Designing a minibinder against a KTSC domain-containing protein

The target is a KTSC domain-containing protein from the Rhizobium/Agrobacterium group.

Target sequence: MPDYLQCREAGEAGWELMRIHLRSKLIDSIEYDEMSFRMTVFMSNGQVREFCEVPVVVIADLCDASSPGNYYMRAIRNRYPAP

Starting minibinder: QRIRLVRDPAGAPFLVGELEKDDGRARVFVYTRLGIARIVAFFSLRGRIYAKSVAVPAEDFDAETLRFDLDRDGLTLVFSSKDGRKRVRFRVPQ

All structures and binding outcomes here come from computed models of the complex, not from measurements.

The first trial gives the binder valine in place of Phe43, arginine in place of Ser44, proline in place of Ile49 and isoleucine in place of Ala51. Predicted binding is greatly improved, and this becomes the working design. Ser44, on the fourth strand, had no stable partner. Arg44 lies against target Trp15 and Met18, hydrogen-bonds to the backbone of target Glu16 and forms a salt bridge with target Glu34. On the fifth strand, glancing contacts become packing, with Pro49 on target Met18 and Ile51 on target Met18 and Ile20. Charge pairing and nonpolar contact may both help, but the pose also shifts, and no single substitution can take the credit.

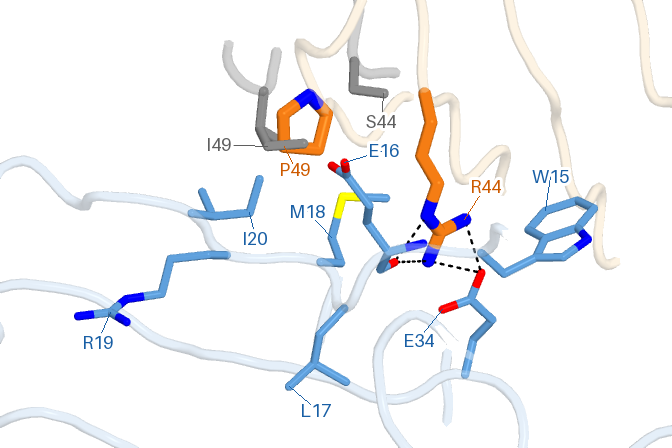
Arginine in place of Ser44 and proline in place of Ile49 near target Trp15, Met18 and Glu34, with old side chains gray, new ones orange and target residues blue. These views use one predicted model apiece and draw its polar contacts as dashes; the text follows the consensus of the predictions, so the two can differ.

Next comes tyrosine in place of Phe29, on the third strand. It ranks far worse and is dropped. The ring still rests on target Glu34 and Val56 and adds a hydrogen bond to that glutamate. However, the binder moves, and its Arg27, Val40 and Phe42 lose their packing on target Met35, Val56 and Met18, respectively. Accommodating the hydroxyl seems to cost more than the new bond returns.

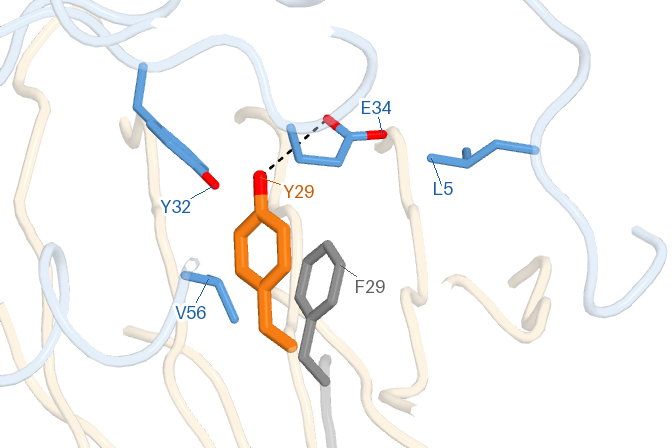
Tyrosine in place of Phe29, beside target Tyr32, Glu34 and Val56.

The third trial combines phenylalanine in place of Arg7, lysine in place of Pro9 and glycine in place of Arg44. It badly underperforms the working design in silico, and no reliable pose emerges. Pro9 had set a binder loop against target Phe37 and Glu53, and glycine has no side chain to stand in for Arg44, so either loss could matter.

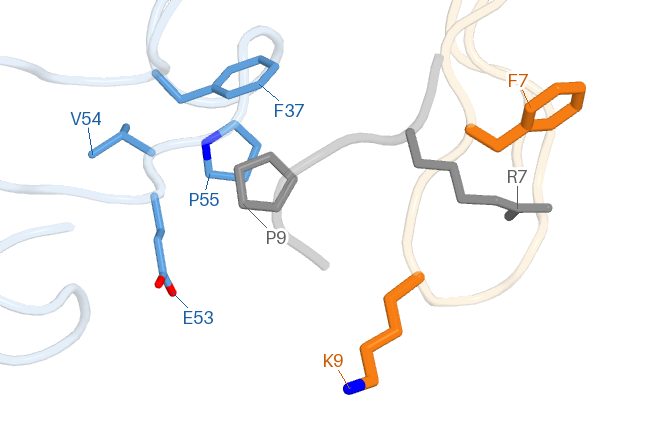
Lysine in place of Pro9 and phenylalanine in place of Arg7, overlaid on the earlier pose near target Phe37 and Glu53.

Serine in place of Thr65 is computed to be favorable and joins the working design. Neither residue at this binder loop position makes lasting contact with the target, so the contacts do not explain the gain.

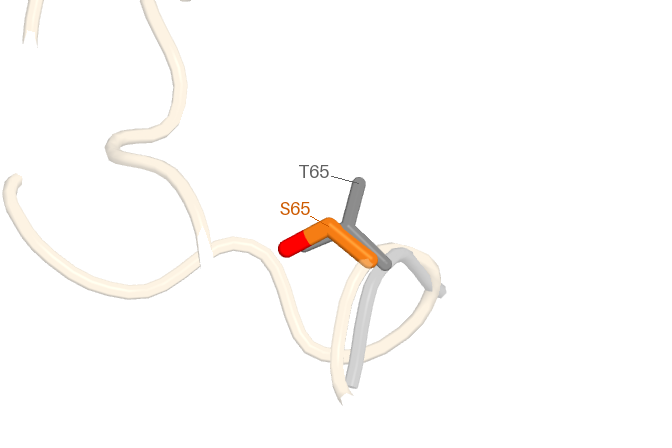
Serine in place of Thr65, with the old binder overlaid on the new pose and no target residue close enough to draw.

With alanine in place of Gly74, on the seventh strand, predicted binding is sharply reduced, so glycine stays. Neither residue engages the target, yet binder Arg44 loses its hold on target Trp15 and the Glu16 backbone. The added methyl group may act indirectly, through the binder's fold.

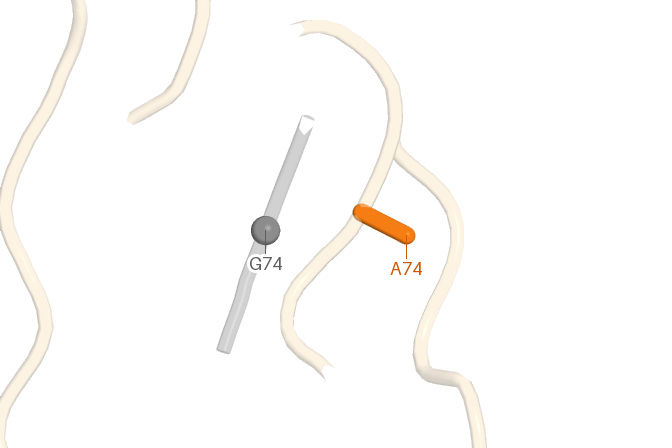
Alanine in place of Gly74, with no target residue near enough to show.

The sixth trial puts serine in place of Arg44, isoleucine in place of Pro49 and tyrosine in place of Phe79. The result is far inferior by the score. In a shifted pose, Ile49 gains a backbone hydrogen bond to target Leu5 and lies against target Cys7 and Met18, while position 79 stays out of the interface. Ser44 keeps none of arginine's contacts, a loss that plausibly outweighs those gains.

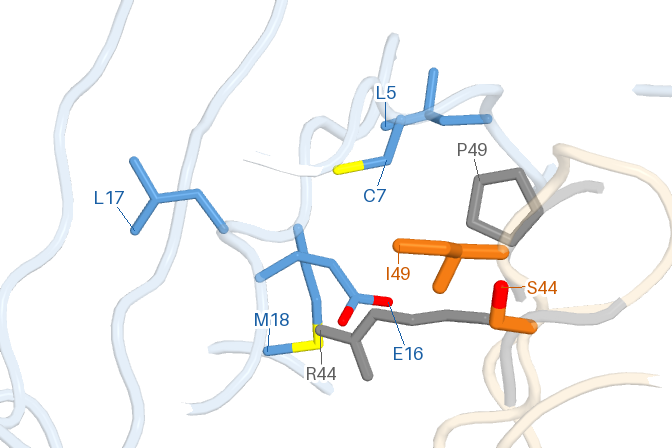
Isoleucine in place of Pro49 and serine in place of Arg44 near target Leu5, Cys7 and Met18, with the old binder overlaid on the new pose.

Alanine in place of Gly17, aspartate in place of Glu20 and phenylalanine in place of Val43 together rank much worse. The shorter Asp20 loses the salt bridge that Glu20 made with target Arg8. Position 17 remains without a partner and position 43 still only grazes target Met18, but neighboring Arg44 parts from target Trp15 and Glu34. Some of the damage may therefore be indirect.

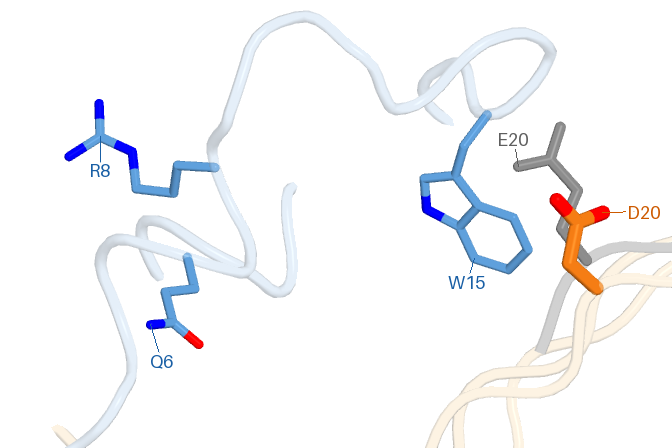
Aspartate in place of Glu20, with target Gln6, Arg8 and Trp15.

The eighth trial introduces leucine in place of Phe14, valine in place of Tyr31 and phenylalanine in place of Tyr50. It outperforms the working design in silico, and all three are carried forward. Leu14 preserves the packing on target Phe37, and Phe50 just brushes target Met18. Tyr31 had covered target Val56 and Val57, whereas Val31 hardly reaches the latter. Binder Arg38 now settles on target Val57, perhaps using the vacated room, though the three effects cannot be separated.

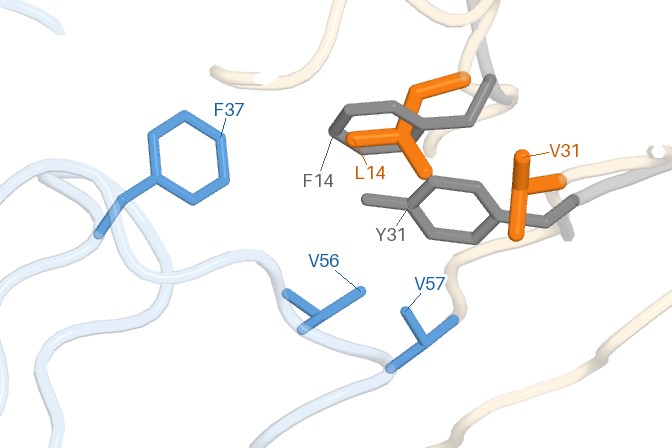
Leucine in place of Phe14 and valine in place of Tyr31, facing target Phe37, Val56 and Val57.

Valine in place of Arg27, serine in place of Arg38 and methionine in place of Phe42 are computed to be strongly unfavorable as a set. The binder cannot be placed with confidence. Arg27 and Arg38 had formed salt bridges with target Glu34 and Asp61, respectively, while Phe42 sat against target Met18, Tyr32, Glu34 and Val56. Removing both charges and the ring probably strips away too much support.

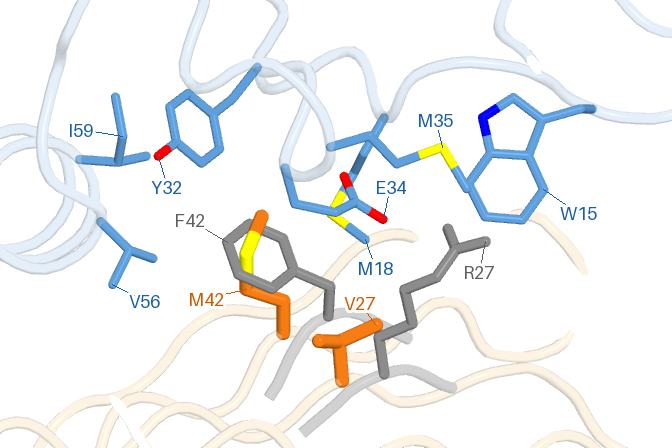
Methionine in place of Phe42 and valine in place of Arg27, near target Met18, Tyr32 and Glu34.

The tenth trial, phenylalanine in place of Ile51, ranks worse and is set aside. The ring keeps isoleucine's contacts with target Met18 and Ile20 and also reaches Ile59, Ala60 and Cys63 on the target's helix. But the pose changes, taking binder Arg27 off target Trp15, Val40 off target Ala60 and Arg44 off target Met18. A larger side chain can touch more surface while apparently spoiling the fit elsewhere.

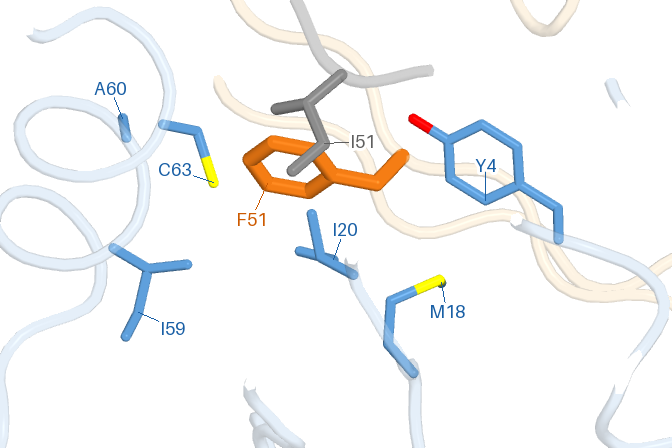
Phenylalanine in place of Ile51, among target Met18, Ile20, Ile59, Ala60 and Cys63.

The next variant has isoleucine in place of Arg27, serine in place of Phe42, histidine in place of Arg44 and asparagine in place of Pro49. Predicted binding is greatly reduced, with no dependable pose. Both arginines had paired with target Glu34, and Phe42 and Pro49 had covered target Met18. Small polar residues are likely poor partners for that greasy methionine.

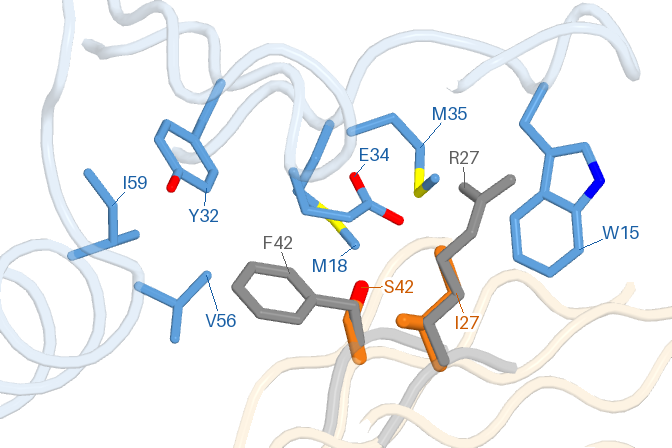
Serine in place of Phe42 and isoleucine in place of Arg27, overlaid on the earlier pose near target Met18, Tyr32 and Glu34.

The twelfth trial brings aspartate in place of Glu20, phenylalanine in place of Val43, alanine in place of Ile51 and glutamate in place of Arg85. It underperforms heavily in silico, and its placement is uncertain. Of the replaced residues, only Ile51 had packed against the target, at Met18 and Ile20. Alanine may be too short there, but Asp20 and Phe43 also appeared in an earlier losing variant.

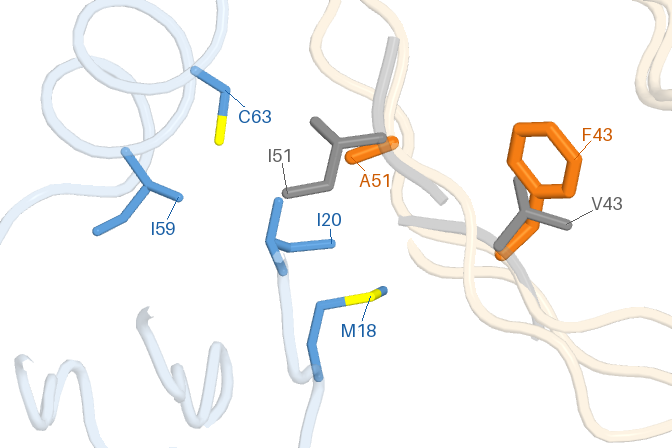
Alanine in place of Ile51 and phenylalanine in place of Val43, overlaid on the earlier pose by target Met18 and Ile20.

With methionine in place of Arg25, on the third strand, predicted binding is essentially unchanged, and the working design keeps arginine. Both side chains lean on target Trp15, suggesting that a long, flexible chain matters more here than charge.

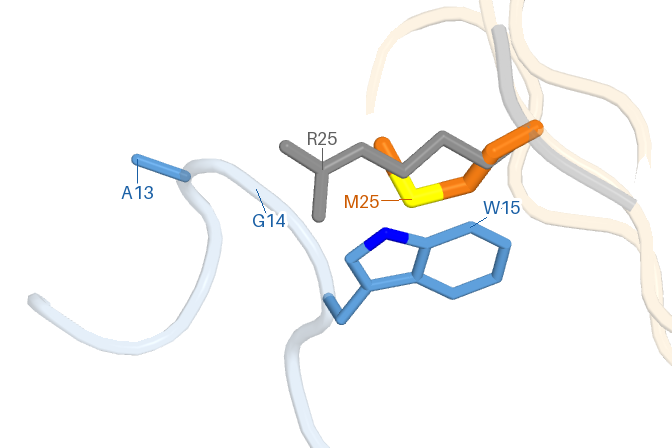
Methionine in place of Arg25, beside target Ala13, Gly14 and Trp15.

Proline in place of Glu20, leucine in place of Phe42 and lysine in place of Arg44 make a design that is far inferior by the score. Position 20 gives up a faint contact with target Trp15, and Leu42 retains only target Met18 among the ring's partners. Lys44 forms a salt bridge with target Glu16 but lacks arginine's packing, backbone hydrogen bond and link to target Glu34. Conserving hydrophobicity and charge may not be enough when shape changes.

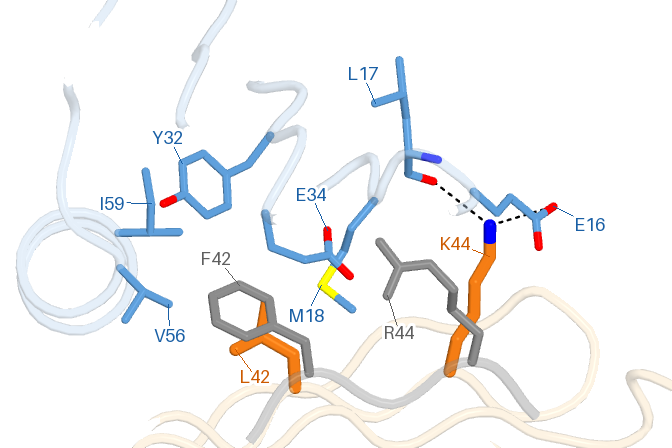
Leucine in place of Phe42 and lysine in place of Arg44, near target Glu16, Met18 and Glu34.

The fifteenth trial uses tyrosine in place of Val31, serine in place of Arg44 and tyrosine in place of Phe50. It ranks far worse. Neither tyrosine holds a target contact, and Ser44 touches only target Met18. Both tyrosines were present in earlier working designs, which makes the missing arginine the likelier main cause.

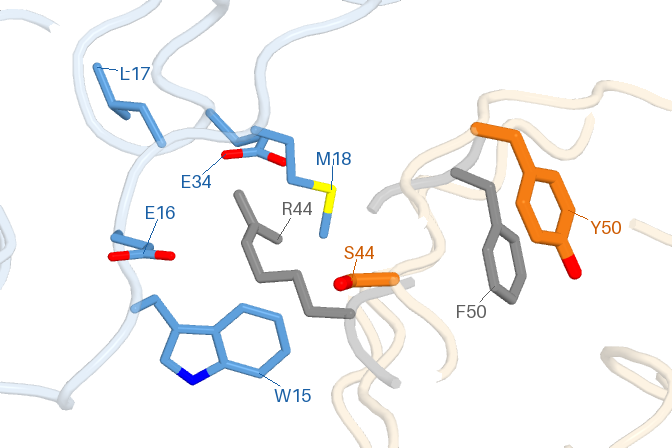
Serine in place of Arg44 and tyrosine in place of Phe50, with target Trp15, Met18 and Glu34.

Lysine in place of Leu14, isoleucine in place of Phe29, glycine in place of Arg44 and serine in place of Ile51 are together computed to be highly unfavorable. No trustworthy pose is found. The old side chains spanned four strands and covered target Trp15, Met18, Ile20, Phe37 and Val56, so nonpolar packing probably suffers across the sheet.

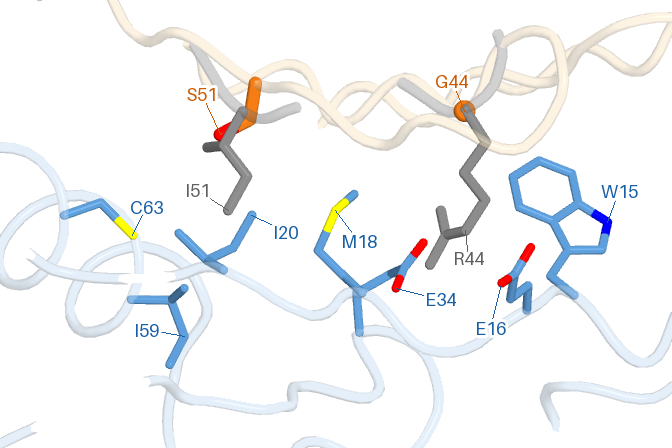
Serine in place of Ile51 and glycine in place of Arg44, overlaid on the earlier pose near target Trp15, Met18 and Ile20.

Tyrosine in place of Arg25 underperforms by a wide margin in silico. It still lies on target Trp15, but binder Arg27 and Arg44 both lose contact with that tryptophan. Since methionine was tolerated, the rigid ring is a likelier cause than the lost charge.

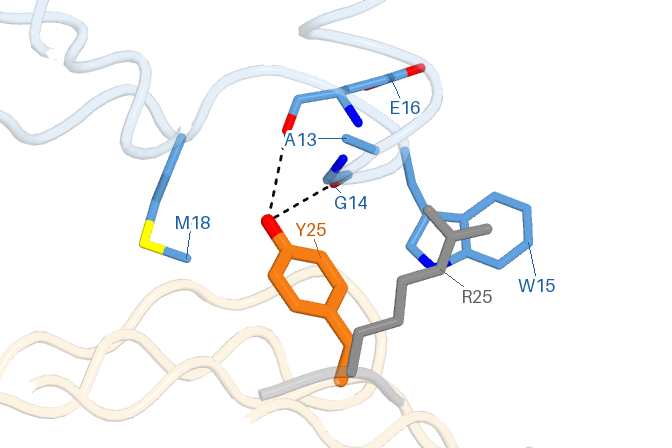
Tyrosine in place of Arg25, near target Trp15, Glu16 and Met18.

The eighteenth trial puts lysine in place of Arg27, lysine in place of Phe29 and proline in place of Arg38. Predicted binding is steeply reduced, and the pose is unresolved. Arg27 had touched target Trp15, Glu34 and Met35, and Phe29 had rested on target Val56, a poor match for a charge. Proline cannot keep the salt bridge to target Asp61 and may also distort the fourth strand.

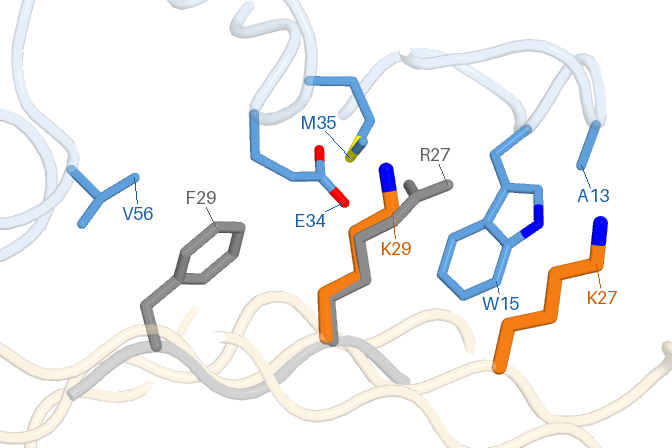
Lysines in place of Arg27 and Phe29, overlaid on the earlier pose near target Trp15, Glu34 and Val56.

The best design overall is the one from the eighth trial, carrying Leu14, Val31, Val43, Arg44, Pro49, Phe50, Ile51 and Ser65. It ranks far better than the start, and its interface is predicted with confidence.

Final sequence: QRIRLVRDPAGAPLLVGELEKDDGRARVFVVTRLGIARIVAFVRLRGRPFIKSVAVPAEDFDAESLRFDLDRDGLTLVFSSKDGRKRVRFRVPQ

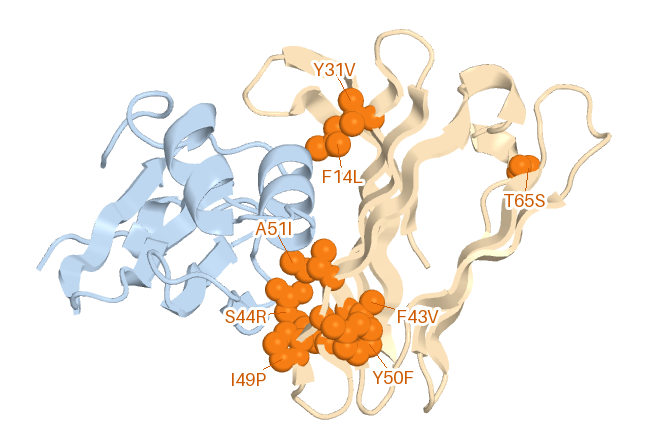
The whole final complex, with the target pale blue, the binder pale orange and side chains that differ from the start as orange spheres.

Against this target, the predictions favor a sheet that combines nonpolar packing with well-placed arginines. Binder Arg27 and Arg44 both lie against target Trp15 and pair with target Glu34. Every trial that removes Arg44 ranks far worse, although none changes it alone. The nonpolar center is best served by phenylalanines at binder positions 29 and 42 against target Val56, with Phe42, Pro49 and a medium-sized Ile51 gathered around target Met18.

Around that center, the favored design sets Pro9 and Leu14 on target Phe37 and a flexible chain at position 25 on target Trp15. Along the target's helix, binder Arg38, Val40 and Ser53 meet Asp61, Ala60 and Asp64, respectively. The clearest things to avoid, each tested alone in the binder, are tyrosine at 25 or 29, phenylalanine at 51 and alanine at 74. Each adds a contact somewhere while disturbing others, and the predictions favor keeping the existing network intact.